Engineer: An arginine flanked by phenylalanines marks this site on glutathione S-transferase stcT from Emericella nidulans.

The target reads: MPFGTLYTRPFNPRSLAILAIAKANNLPLKIKTITSFKDATEEYLQLNPLGKIPTFVGADGYVLTESIAIALYDSNTTLLGTTGQEYASIIRWMAFGITEILPALGGWFNPLIGRANFNADNIYQSKDDTLARLKILDNHLCGREYLVGETLSLADLFVLGIVQGAFRFFLDKRWRDEHRNLSTWFERVHALPIVVDVAGPPVLAEYEMPIQPPK

The starting 72-residue minibinder reads: EEEEEEELRARARRLMKRLKNAEDDDDDDDDDDDDVTTLLNEMEKLTHKMMKVTTDKDEVYDIQREAFYRYF

Modelled complex:
Amino acid sequence: MPFGTLYTRPFNPRSLAILAIAKANNLPLKIKTITSFKDATEEYLQLNPLGKIPTFVGADGYVLTESIAIALYDSNTTLLGTTGQEYASIIRWMAFGITEILPALGGWFNPLIGRANFNADNIYQSKDDTLARLKILDNHLCGREYLVGETLSLADLFVLGIVQGAFRFFLDKRWRDEHRNLSTWFERVHALPIVVDVAGPPVLAEYEMPIQPPK
Amino acid sequence: EEEEEEELRARARRLMKRLKNAEDDDDDDDDDDDDVTTLLNEMEKLTHKMMKVTTDKDEVYDIQREAFYRYF
């Protein structure tokens, strides 16, 4: 029997770390893909009242929502640093990703693919906000191989999932050359076997997706 | 150049069909070649190539939106 079922979709920014850490811990997950609100409305809302992904349902019936909580649960006490300060820092970077980076990136990305209203001024503001937050990561990674401590942690995996869409759709070679600390970190962490096994090799934007209304 | 563009467009149509078929399958089934993650990565690489040679950039953006809308 699997360890549990994860309701998600491919490349969901909140789910990559969950998939990778479960793979690393040999925790078999059954994946159920949610591709439409209509397919998941009534039954799914019993599991996740907000109708959002990811949602975890353990083999024992334990239901857990919120991606940080699920990642912590599936880590099975691994990749959480070795001190209280390292643990707090790991949670801090995961929270920064979820509360600061992802909303800004969403404001840039979602209007361009038809998930939100197109307003050019708002999208440019979201782009600026995203890039400012990525600059904070780039500065932090100066002289560091990982976000926290000297070894891989859940902070790296979780933030990788949060920023992967930016690297895939927006951050072209010029930008990456100007932000080498973050870009080198992204390529290194994304190339880890536990990440490649669940998400494939990294895909890096060759051009920034233009700010244009979707047809 | 026009032959390359049409070949890439034909590949995009085949990939989109494979994506749709993979979406309809039960996820506890089998066939490795139709993994959604792999197909989406292939589609992204293909649309990047298409963007370099296309006479209709809006078509390529529409393909990207259609493939990625439900997955990102």

How does it sit?

Analyst: Its second and third helices face that arginine, the target's R168, and the surrounding helices and loops. All structures and binding effects here are computed estimates, untested by experiment.

Engineer: The binder's Y71 rests against target P10. Is the Y71F mutant worth pursuing for binding?

Analyst: Not on its own; predicted binding is about unchanged. F71 still meets P10, so the hydroxyl seems dispensable. The starting design remains the incumbent.

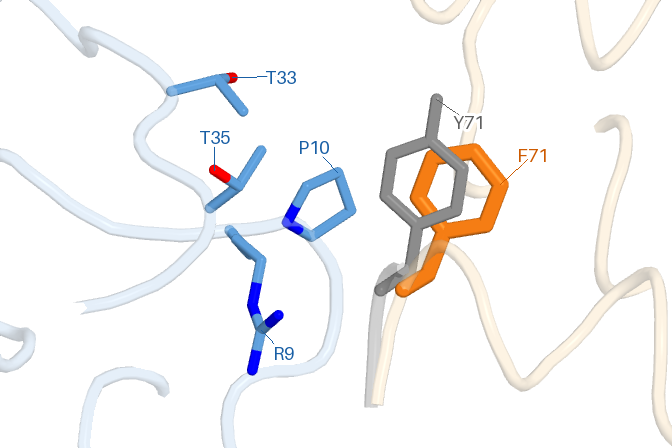
Y71F near target R9 and P10, with the old side chain gray, the new one orange and target residues blue. These views use one predicted model apiece and draw its polar contacts as dashes; the discussion ignores those that don't recur across predictions.

Engineer: Take V36T, H48I and F72Q. V36 touches target P10, and H48 touches E206 and Y207. F72 nestles among the target's F11, F109, R168 and F169, its backbone hydrogen-bonded to R115. Weaker or stronger?

Analyst: Weaker, by prediction, with no reliable placement. Losing a ring from that aromatic cluster may hurt, but the replacements can't be judged separately.

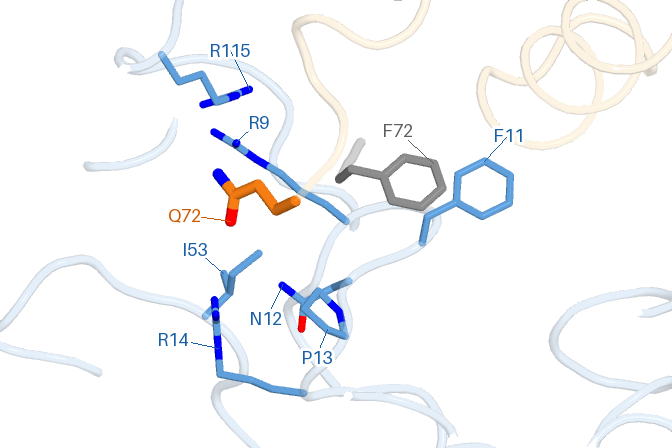
F72Q near target R9, F11 and R115.

Engineer: M51 contacts target Y207, Q64 hydrogen-bonds to it, and R65 lies against target I113 and P214. How do M51V, Q64W and R65N affect the favourability of binding?

Analyst: It is predicted to go down, and the binding mode is uncertain. Shorter side chains may fall short, or tryptophan may crowd the interface.

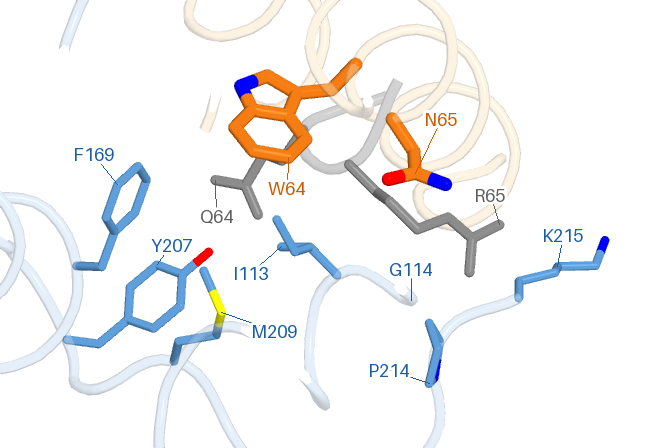
Q64W and R65N near target I113, Y207 and P214.

Engineer: Consider L40Q, N41Q and D58F. L40 meets target F11, N41 hydrogen-bonds to R168, and D58 grazes the target's Q212 and K215. Claim: this mutant and the incumbent bind about equally. True or false?

Analyst: False; predicted binding is worse, without a dependable pose. Polar glutamine may suit F11 less than leucine does, though any of the three could be responsible.

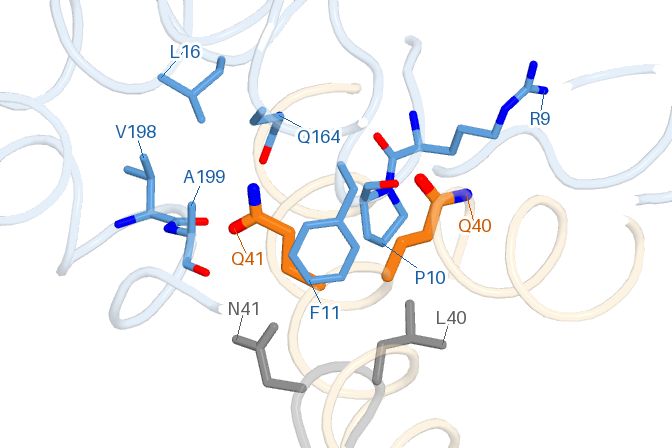
L40Q and N41Q, overlaid on the earlier design's pose, near target P10, F11 and A199.

Engineer: E44 forms a salt bridge with target R168 and touches V203. R65 meets target I113 and P214, while Y69 lies on R115, hydrogen-bonding through its backbone. Would you expect E44K, R65L and Y69F to help engagement?

Analyst: No, they are expected to hinder it, and no clear pose emerges. Lysine facing R168 could be repelled, but that replacement isn't isolated.

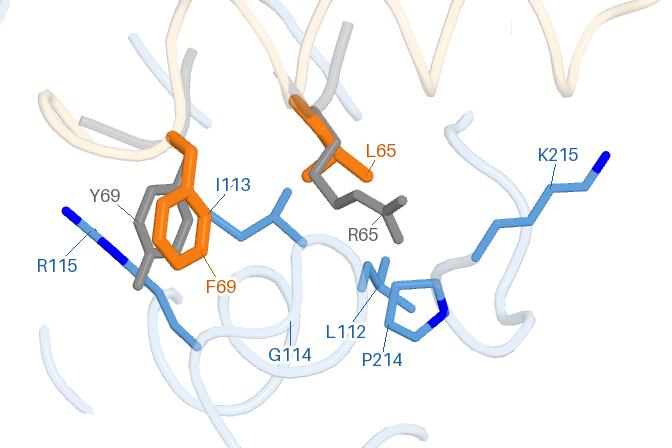
R65L and Y69F near target I113, R115 and P214.

Engineer: Does R65W alone, at that contact with target I113 and P214, sacrifice binding strength?

Analyst: Yes, predicted strength falls, and placement is uncertain. A rigid ring may fit poorly where arginine's long, flexible, polar side chain lies.

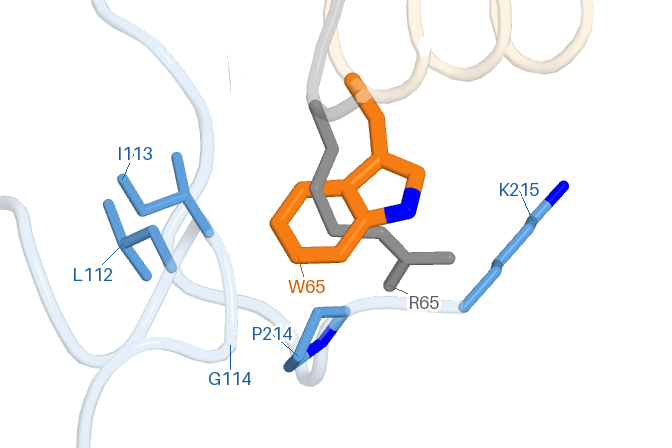
R65W near target L112, I113 and P214.

Engineer: K52 makes a salt bridge with target E206. Is K52S worth pursuing?

Analyst: Not for binding, which is computed to stay about level. Serine makes no lasting contact, suggesting the bridge contributes little. The starting design is still the incumbent.

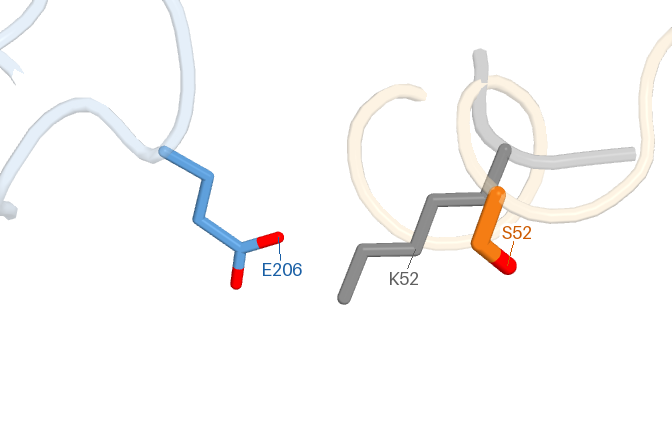
K52S near target E206.

Engineer: A67, in the third helix, has no consistent target contact. Weaker or stronger with A67L?

Analyst: Stronger, by prediction, so this mutant becomes the incumbent. Leucine makes no consistent contact either, leaving the gain without a direct explanation. Binder Y61 and R65 now reach target M209, and Q64 meets F169, while some contacts with the target's V203 and Y207 disappear. Perhaps the helix settles differently.

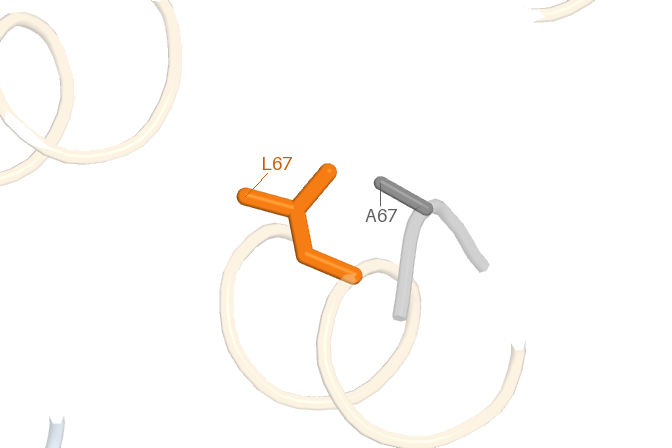
A67L, with no target residue near enough to draw.

Engineer: Y61 lies against target M209 and P210. How does Y61Q affect the favourability of binding?

Analyst: It drops sharply in the predictions, with no trustworthy pose. Glutamine probably cannot replace a broad ring against those nonpolar side chains.

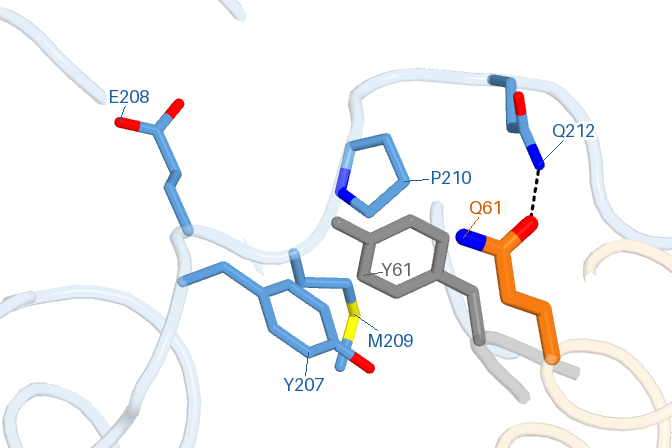
Y61Q near target Y207, M209 and P210.

Engineer: Now V36Y, Q64L and F68W. V36 touches target P10, Q64 touches F169, and F68 sits among the target's F109, I113, F169 and F170. True or false: this mutant matches the incumbent?

Analyst: False; it is predicted to bind far worse, and its position is unresolved. Tryptophan might overfill that hydrophobic pocket, although the other replacements could also be responsible.

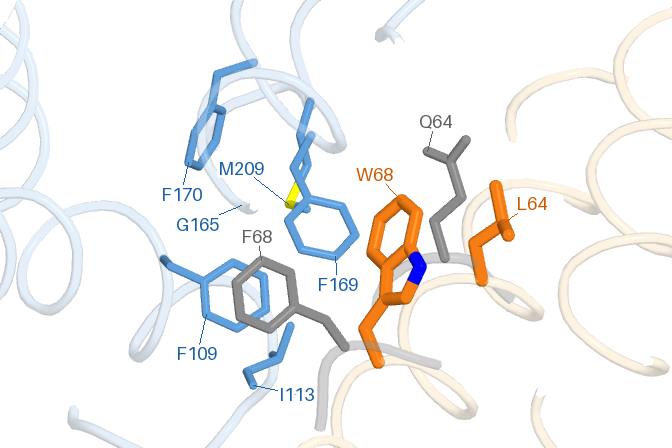
Q64L and F68W near target F109, I113, F169 and F170.

Engineer: T37 contacts target F11 and A199, and H48 contacts A205 and E206. Should T37I with H48Q help engagement?

Analyst: Yes, it is expected to help, and both carry forward. I37 adds target P10 to its contacts, and Q48 hydrogen-bonds to E206's backbone. Better nonpolar packing or the new bond could account for it.

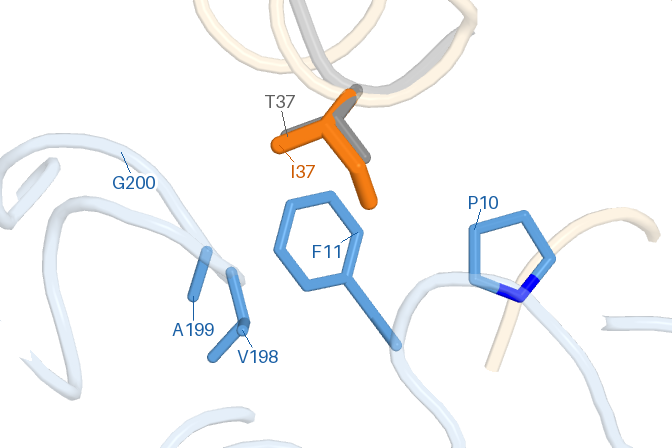
T37I near target P10, F11 and A199.

Engineer: Does I37K, where isoleucine covers target P10, F11 and A199, sacrifice strength?

Analyst: Yes, a great deal of predicted strength. Lysine only brushes P10, and binder V36 loses its contact there. This nonpolar patch apparently accommodates a branched side chain better than a long, charged one.

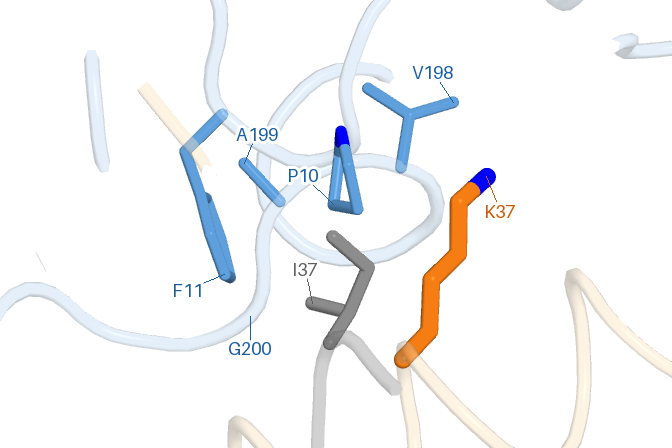
I37K near target P10, F11 and A199.

Engineer: D33 has no regular contact. F68 occupies the target's pocket of F109, I113, F169 and F170. Y71 touches target P10 and shares a backbone hydrogen bond with F11. Are D33Y, F68M and Y71F worth pursuing together?

Analyst: Yes, predicted binding improves, giving a new incumbent. Y33 reaches the target's R9, P10 and I31. Flexible M68 keeps the pocket contacts and adds target L112 and M209. F71 now lies among the target's F11, Q164, G165, R168 and F169. Broader packing plausibly helps, but no replacement earns sole credit; Y71F alone was neutral in the starting design.

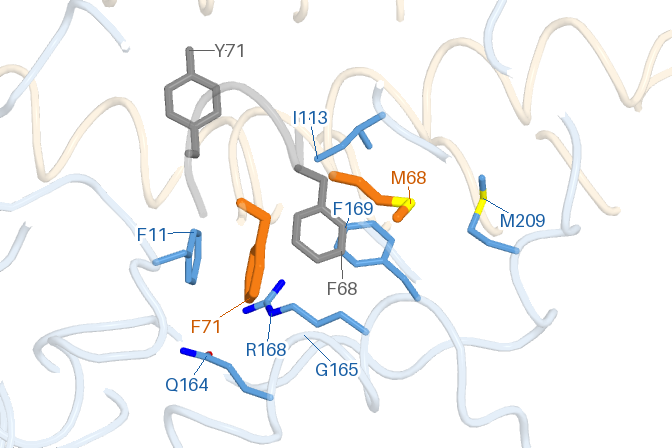
F68M and Y71F near target F11, I113, R168 and F169.

Engineer: E44 forms a salt bridge with target R168 and touches F169 and V203. K45 meets target V203, and K52 pairs with E206. Weaker or stronger with E44T, K45I and K52A?

Analyst: Stronger in the predictions, and all three are kept. T44 hydrogen-bonds to R168, both T44 and I45 touch V203, and A52 makes no persistent contact. Binder Q48 shifts its hydrogen bond to target L204's backbone. Nonpolar packing around V203 may outweigh the lost salt bridges, though individual contributions are unknown.

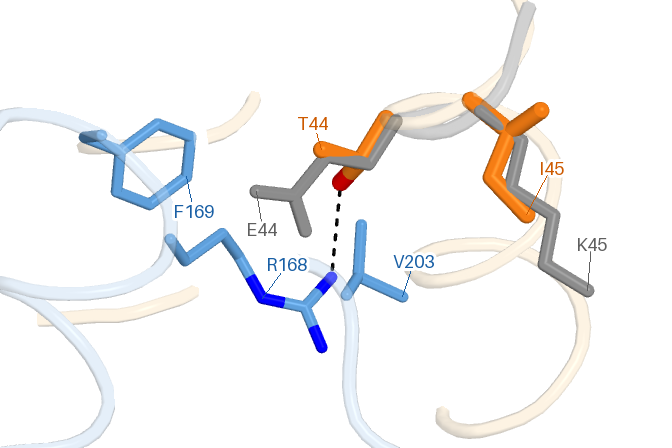
E44T and K45I near target R168, F169 and V203.

Engineer: V36 touches target P10, while T38 has no stable contact. How do V36I and T38D affect the favourability of binding?

Analyst: It is essentially unaffected in the predictions. I36 still meets P10 and D38 engages nothing consistently, so they seem to add little. The incumbent stays.

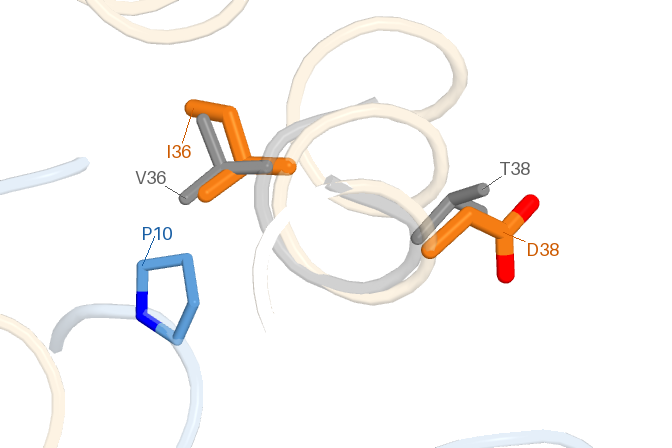
V36I and T38D with target P10.

Engineer: Which design comes out best?

Analyst: The one carrying D33Y, T37I, E44T, K45I, H48Q, K52A, A67L, F68M and Y71F. Its modelled interface is confident, and its predicted binding is far better than the start's.

Its sequence is: EEEEEEELRARARRLMKRLKNAEDDDDDDDDDYDDVITLLNEMTILTQKMMAVTTDKDEVYDIQRELMYRFF

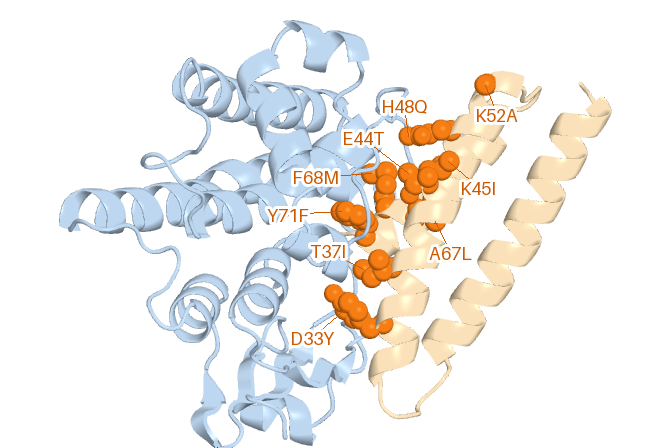
The final complex, with the target pale blue, the binder pale orange and changed side chains as orange spheres.

Engineer: What does this target want from a binder?

Analyst: The predictions favor broad nonpolar coverage. On the second helix, Y33, V36, I37 and L40 cover the target's P10 and F11 region, and I45 meets V203. On the third, a ring at 61 lies against target M209 and P210, while flexible M68 and aromatic F71 and F72 surround target F169, joined by L67 in the final model.

Polar side chains suit specific partners: binder N41 and T44 hydrogen-bond to target R168, Q64 to Y207, and Q48 and R65 to the target's backbone. The salt bridges from 44 and 52 appear dispensable.

The predictions argue against lysine at 37, glutamine at 61 and tryptophan at 65. Lysine at 44, tryptophan at 68 and glutamine at 40 or 72 are also suspect, though only on evidence from combined replacements.